# Editing a helical minibinder against a cyanobacterial low-complexity protein

The site on this putative low-complexity protein from Oscillatoriales posed a mixed chemical problem. Its loops placed greasy phenylalanine rings among small polar residues and charged side chains, most of them acidic. A binder would have to cover the rings without leaving buried polar groups unpaired.

Target sequence: MYLGSQRGTLMIGGTNKELKNVKARNLTIAVVVLTLCSSCASDRAHLKHLQENNQCQGCNLVGANLKDRVLGGANLRGSNLDRVDLSSSNLFFADLENASLEGARIHSAVLSTANLKGANLRNADLSSADLSSADFSYADLRGASFENADVSNANFFNAQLSGANFEGANLESSKMEGAIGFVSDPDIITETH

Starting binder, 63 residues: MSKKDKKFLRFLKMFGKIADEQLKAAKDDPEKRKKLKKKIKKRLKDLIDQNEETVKSIIKKLQ

Co-folded model of the target and the binder:
Amino acid sequence: MYLGSQRGTLMIGGTNKELKNVKARNLTIAVVVLTLCSSCASDRAHLKHLQENNQCQGCNLVGANLKDRVLGGANLRGSNLDRVDLSSSNLFFADLENASLEGARIHSAVLSTANLKGANLRNADLSSADLSSADFSYADLRGASFENADVSNANFFNAQLSGANFEGANLESSKMEGAIGFVSDPDIITETH
Amino acid sequence: MSKKDKKFLRFLKMFGKIADEQLKAAKDDPEKRKKLKKKIKKRLKDLIDQNEETVKSIIKKLQ
Repeated sequence: MYLGSQRGTLMIGGTNKELKNVKARNLTIAVVVLTLCSSCASDRAHLKHLQENNQCQGCNLVGANLKDRVLGGANLRGSNLDRVDLSSSNLFFADLENASLEGARIHSAVLSTANLKGANLRNADLSSADLSSADFSYADLRGASFENADVSNANFFNAQLSGANFEGANLESSKMEGAIGFVSDPDIITETH
Repeated sequence: MSKKDKKFLRFLKMFGKIADEQLKAAKDDPEKRKKLKKKIKKRLKDLIDQNEETVKSIIKKLQ
């Protein structure tokens, strides 16, 4: 019955079963490795997807290098951009509603007219950025730096601003109603009359 | 026309370009296109409301 079937391959049922188990285990290990690489590749696949389609809703982009990118109008709603480098990137009109940008580098970026409603921007570096007409309503901006940023006409309605640095920032026509933790210099508060 | 007026008109021009690109990308999905149009209209309304004085200034200068 086994004439010609013995080409140096699986000859014995028990050996065949053990060899199948080794191959299955190796396939399982390969799947676990590919799954772990797929998790890394998911972050890289999310980055590639963003770059190709200008959208990545709910994506994991943690720590991604997005420096000097053209992302105008990008749909990044609910994405995780913690510690991303967006320095000098163009995010004009981008949708970042409910995104997390904790500790992100956004230095000198263009975020004019961006939607950042409800975003987590704790400890983000927004220094020297163009944030004119951006919507920060309900955003968590605790410890964020707006040093030398243009926040003219920006909306900070109900934003959390405790510890935020506005040194040198252009606050012309910005809306601060309900903002929490915005510390005014006592000499600047004269308009509260 | 002021620098603020010119900057806002550039915003509107870029807004229109991006909106057209997004709608073109959704041309084969009428339901997605309808939802996208609604979102674009809301974003434009919000942008106008945040720049109300500049918009009024521009409108007055165009009359």

All structures and outcomes came from computational prediction, and real binding may differ. Every edit was made in the binder, on the best design so far, called the template. The first template had no reliably predicted position on the target.

## Round 1: I18Y and R43Y

With I18Y in helix 1 and R43Y in helix 2, the design ranked worse. Neither it nor the template docked convincingly, so contacts could not explain the difference.

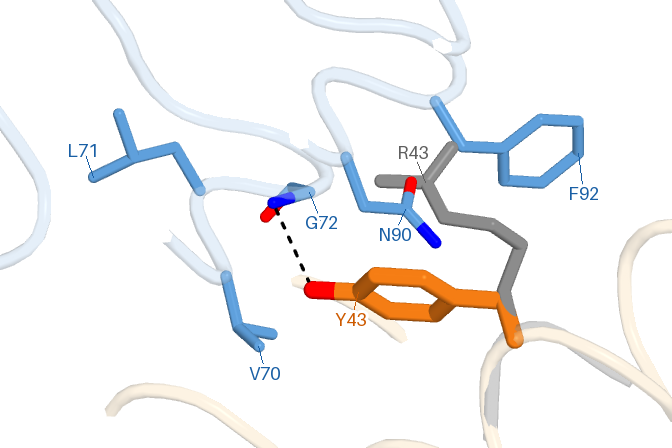
R43Y near target N90 and F92, with the old binder laid onto the new pose, the old side chain gray, the new one orange and target residues blue. These views use one predicted model apiece and draw its polar contacts as dashes; the text counts only contacts that most of the models share.

## Round 2: D49W and Q50W

The helix 2 pair D49W and Q50W ranked worse. Two large aromatic side chains replaced polar ones, but the binder's placement remained uncertain and the starting design stayed the template.

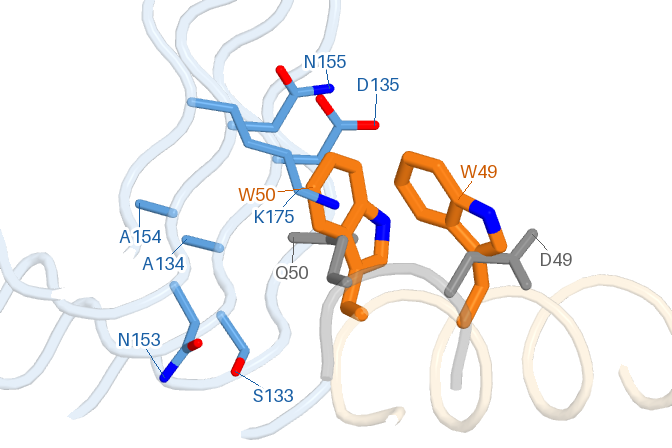
D49W and Q50W with target S133, D135, N153 and K175.

## Round 3: F11M and Q50M

Combining F11M and Q50M ranked better and gave a new template with a well-defined pose. M11 in helix 1 lay against target F92, while M50 in helix 2 rested on target S133 and D135. Flexible, nonpolar methionine may have suited these surfaces, though the two edits could not be judged separately.

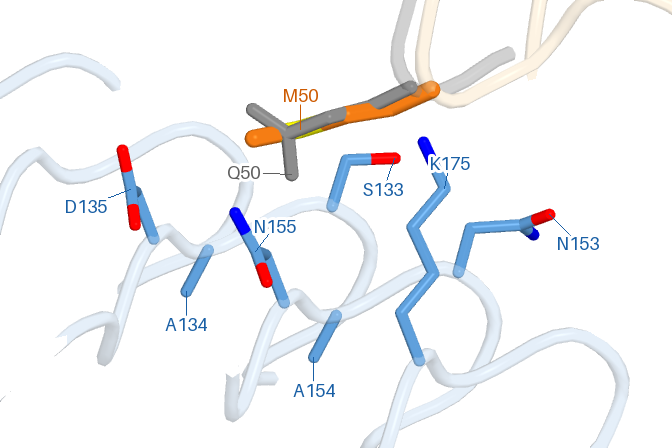
Q50M with target S133, D135, N153 and K175.

## Round 4: N51L

N51L ranked far worse, and the pose became uncertain. In helix 2, N51 had hydrogen-bonded to target S133 and touched target N153. Leucine is similar in size but cannot form that bond, a likely cause of the decline.

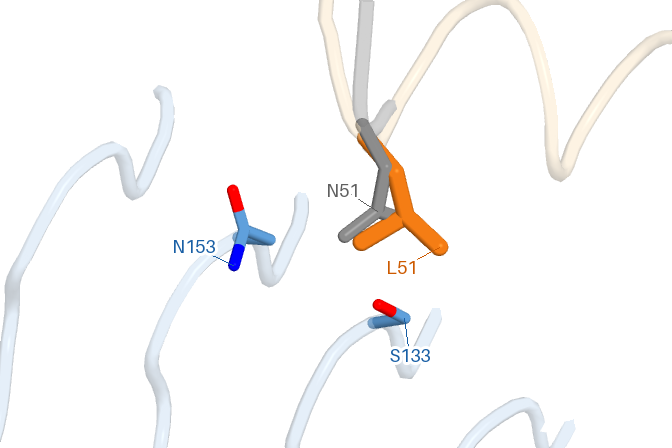
N51L laid onto the template's pose, beside target S133 and N153.

## Round 5: R43L and M50L

Together, R43L and M50L ranked far worse, leaving no dependable pose. R43 had lain against target F93 and hydrogen-bonded to the backbone of target F93 and T113, bonds that leucine cannot supply. Branching at position 50 may also have disturbed the fit against target S133 and D135.

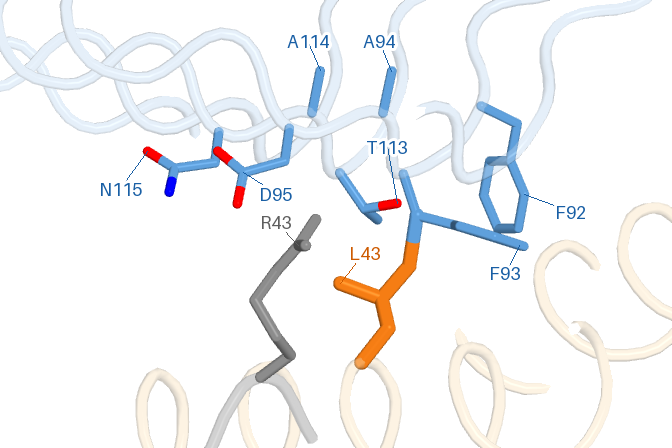
R43L with target F93, A94, T113 and N115.

## Round 6: K7D and K39Y

A far worse ranking followed K7D and K39Y, and docking became unreliable. K7 in helix 1 had formed salt bridges with target D130 and D150 and a hydrogen bond to target S132, so aspartate there probably met repulsion. Tyrosine also removed the charge that had paired K39 in helix 2 with target D95.

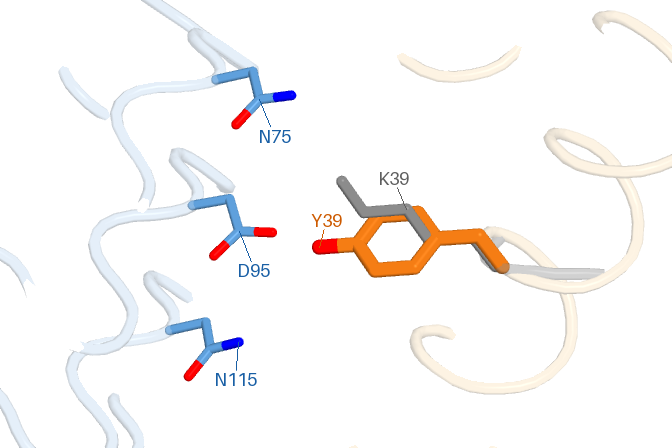
K39Y laid onto the template's pose, near target N75, D95 and N115.

## Round 7: K39F and R43Y

The variant carrying K39F and R43Y ranked far worse and had no settled position. Aromatic rings could reproduce neither the salt bridge to target D95 nor arginine's set of backbone hydrogen bonds, and either loss may have mattered.

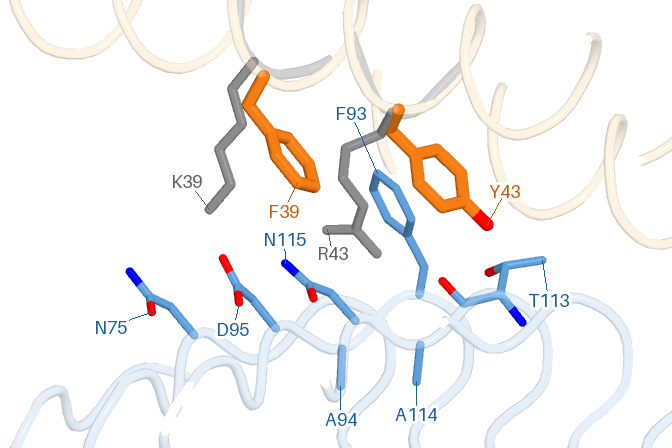
K39F and R43Y laid onto the template's pose, with target F93, D95 and T113.

## Round 8: K4R and I18W

K4R with I18W, both in helix 1, ranked far worse and left the pose in doubt. K4 had formed a salt bridge with target E172, and I18 had nestled against target G72, F92 and F93. Arginine kept the charge, making tryptophan's bulk a plausible but untested explanation.

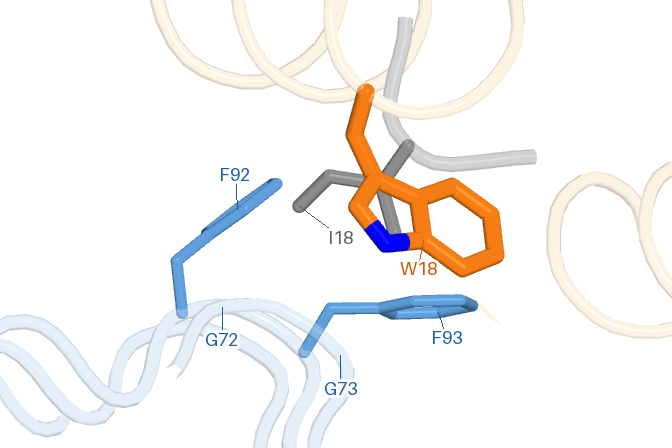
I18W with target G72, G73, F92 and F93.

## Round 9: K4R and K7N

Pairing K4R with K7N ranked far worse, again without reliable docking. Short, neutral asparagine could not replace the salt bridges from K7 to target D130 and D150. Because K4R also appeared in round 8, harm from that edit could not be excluded.

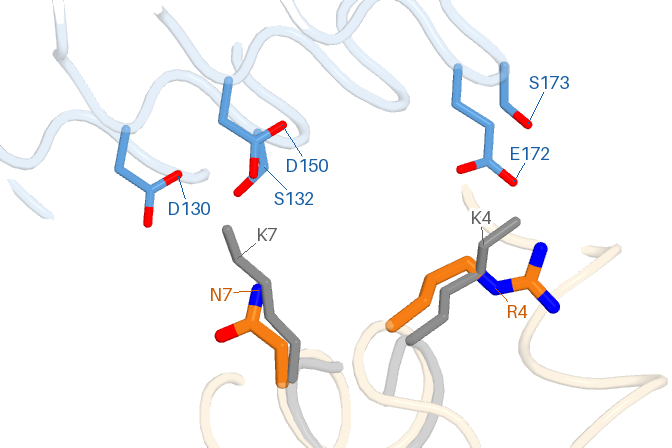
K4R and K7N laid onto the template's pose, with target D130, S132, D150 and E172.

## Round 10: N51V

On its own, N51V ranked far worse and unsettled the pose. Valine, like leucine, offered no side-chain hydrogen bond to target S133. The shared result with nonpolar residues of different sizes suggested that polarity mattered here.

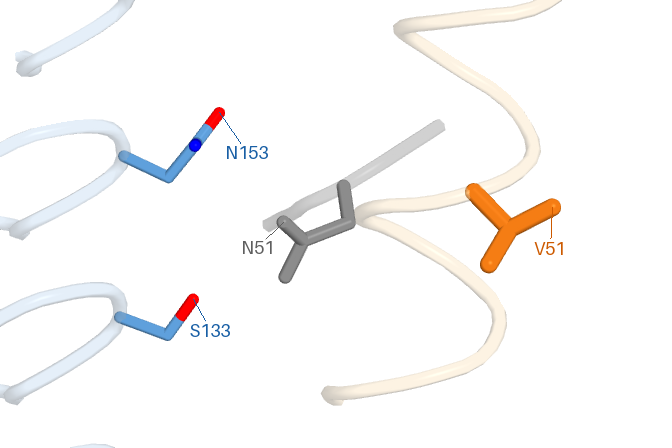
N51V laid onto the template's pose, beside target S133 and N153.

## Round 11: M14N

The design ranked far worse with M14N, and its placement was no longer clear. M14 in helix 1 had leaned on target F92. A shorter, polar amide was probably a poor cover for that ring.

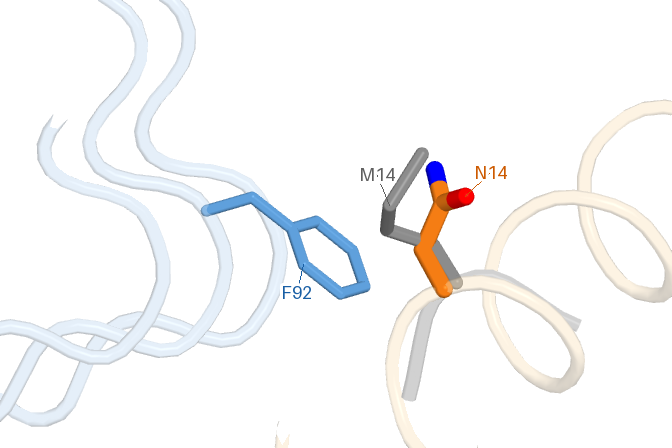
M14N beside target F92.

## Round 12: R43K and M50N

R43K plus M50N ranked far worse, with no trustworthy pose. Lysine retained the charge but lacked the guanidinium group that could bond to the backbone of target F93 and T113. Asparagine meanwhile reduced the nonpolar surface available to target S133 and D135.

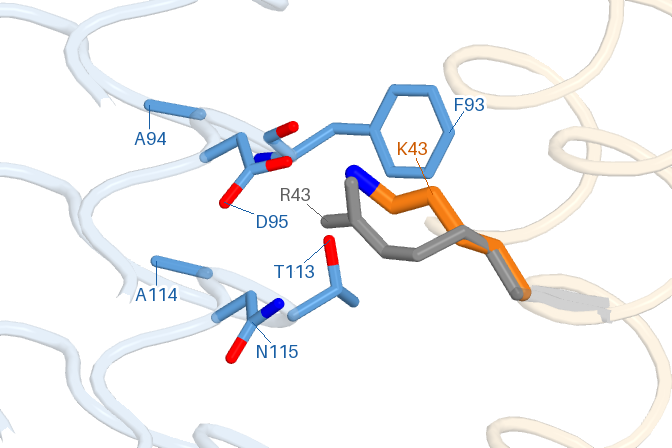
R43K laid onto the template's pose, with target F93, A94 and T113.

## Round 13: D46H

The single edit D46H ranked far better and became the template. D46 in helix 2 had made no consistent contact, whereas H46 rested against target D135. The gain may have come from both removing a negative charge near that acid and adding a ring able to reach it. Binder M50 shifted from target S133 toward A154 and K175, and binder K4 drew closer against target E172.

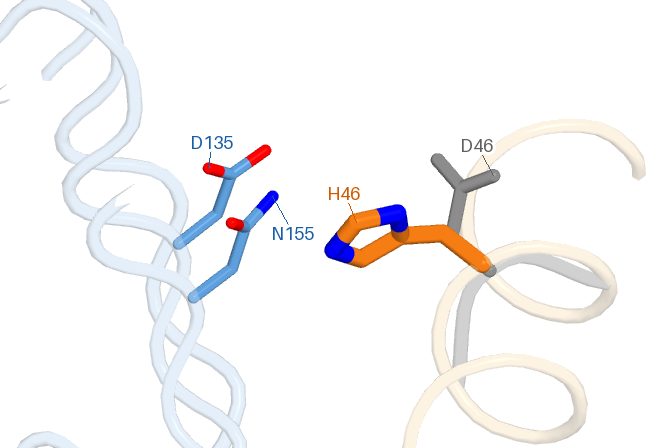
D46H with target D135 and N155.

## Round 14: M14I and H46S

M14I and H46S together ranked worse, although the pose held. I14 still touched target F92, but S46 no longer reached target D135, and binder M50 returned to target S133, giving up A154 and K175. This reversal suggested that histidine offered more than the absence of a negative charge, though M14I may have contributed.

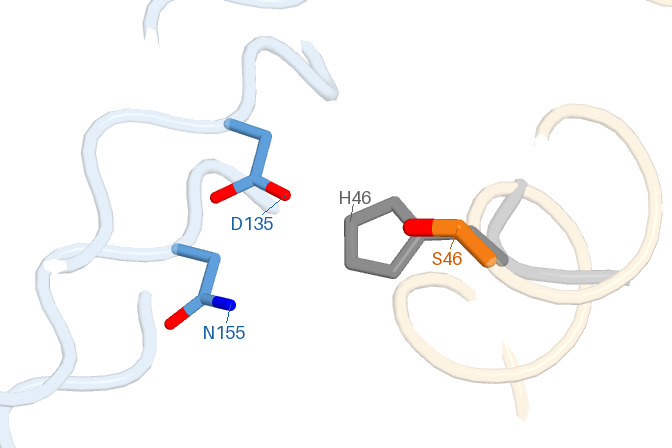
H46S with target D135 and N155.

## Round 15: M14S and I18W

Introducing M14S and I18W ranked far worse and left the binder without a clear placement. Serine probably uncovered target F92, while tryptophan may have crowded the space that I18 had filled beside target G72, F92 and F93.

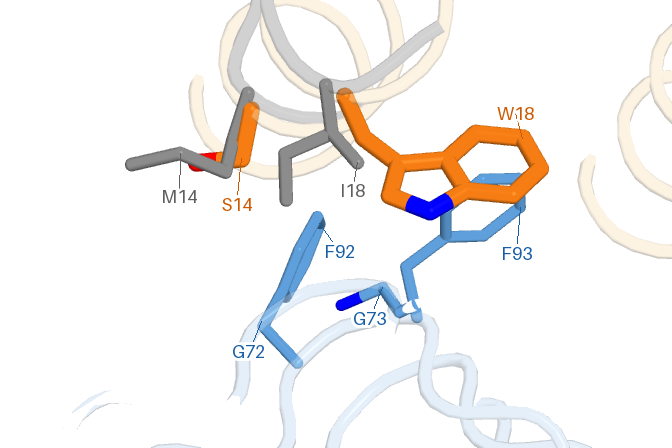
M14S and I18W laid onto the template's pose, with target G72, G73, F92 and F93.

## Round 16: R43Y and L47N

The ranking was far worse for R43Y with L47N, and the pose could not be trusted. In this template, R43 had bonded to the backbone of target F93, A94 and T113, an arrangement tyrosine could not copy. Asparagine also replaced the nonpolar helix 2 side chain that had rested on target T113.

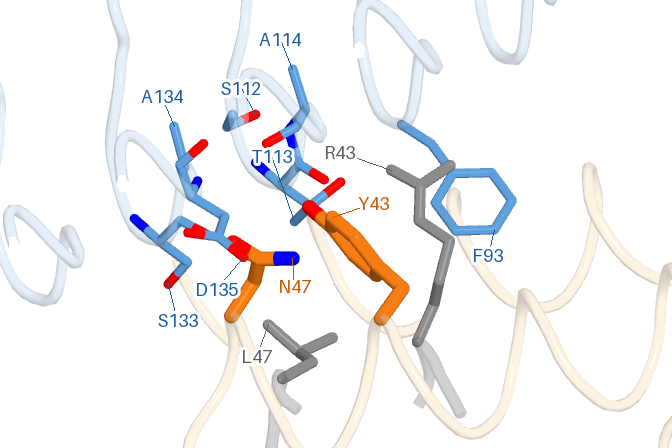
R43Y and L47N laid onto the template's pose, with target F93, T113 and A114.

## Round 17: F15M and K41A

With F15M and K41A, the design ranked far better, and both edits were carried forward. In helix 1, F15 had touched only target F93, whereas the more flexible M15 also reached target T113. Binder R43 gained contact with target N115, and binder K4 eased away from target E172 while keeping its salt bridge. Position 41 in helix 2 made no lasting contact as either residue, but an indirect benefit from helix-favoring alanine remained possible.

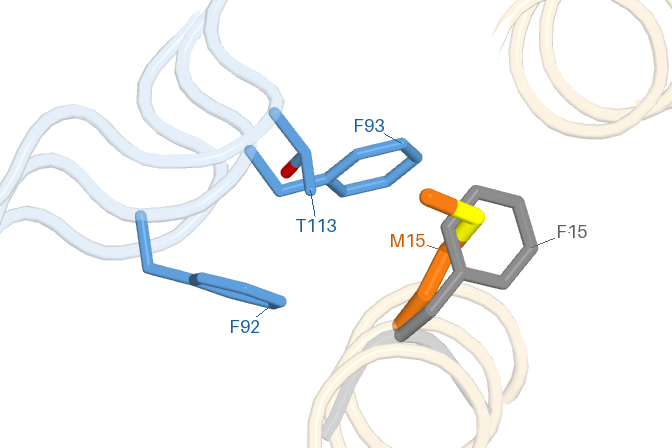
F15M with target F92, F93 and T113.

## Round 18: R43K

R43K alone ranked far worse, and the defined pose disappeared. R43 had bonded to the backbone of target F93, A94 and T113 while lying against F93 and N115. Since lysine preserved the charge, the result pointed to arginine's reach and its flat, multiply hydrogen-bonding tip.

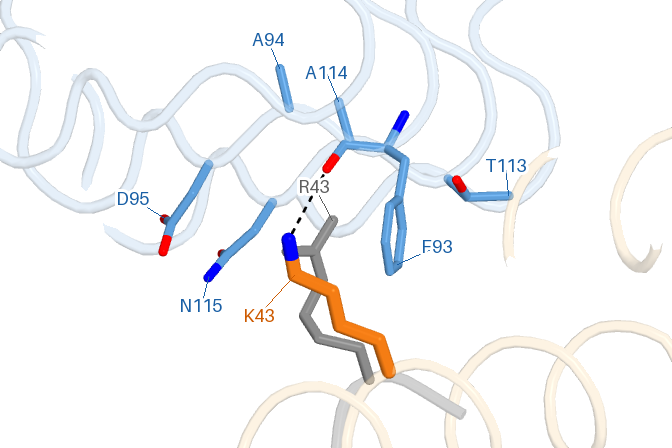
R43K with target F93, A94, T113 and N115.

## The final design and the site's preferences

The best design came from round 17 and carried F11M, F15M, K41A, D46H and Q50M. It ranked far better than the start and had a confidently predicted interface.

Final sequence: MSKKDKKFLRMLKMMGKIADEQLKAAKDDPEKRKKLKKKIAKRLKHLIDMNEETVKSIIKKLQ

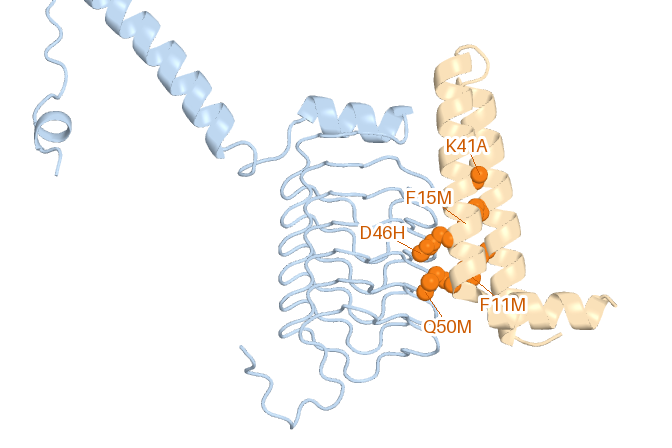
The final complex, with the target pale blue, the binder pale orange and side chains that differ from the start as orange spheres.

On helix 1, the predictions favored a nonpolar face of moderate bulk, with M11, M14, M15 and I18 covering target F92 and F93. Positive charges at one end, K4 and K7, paired with target E172 and with target D130 and D150, respectively. At the other end, binder Q22 bonded to the backbone of target G73.

On helix 2, they favored arginine at 43 for the target's exposed backbone, histidine at 46 against target D135 and N155, and asparagine at 51 for target S133. Binder M50 lay across target N153, A154, N155 and K175, with its backbone bonded to N153. The role of binder K39 was less certain, since it paired with target D95 earlier but finally sat near the positive target R77.

The clearest things to avoid, each shown by a single edit, were lysine at 43, nonpolar residues at 51, asparagine at 14 and aspartate at 46. Paired edits also argued, less directly, against tryptophan at 18 and against losing the positive charge at 7.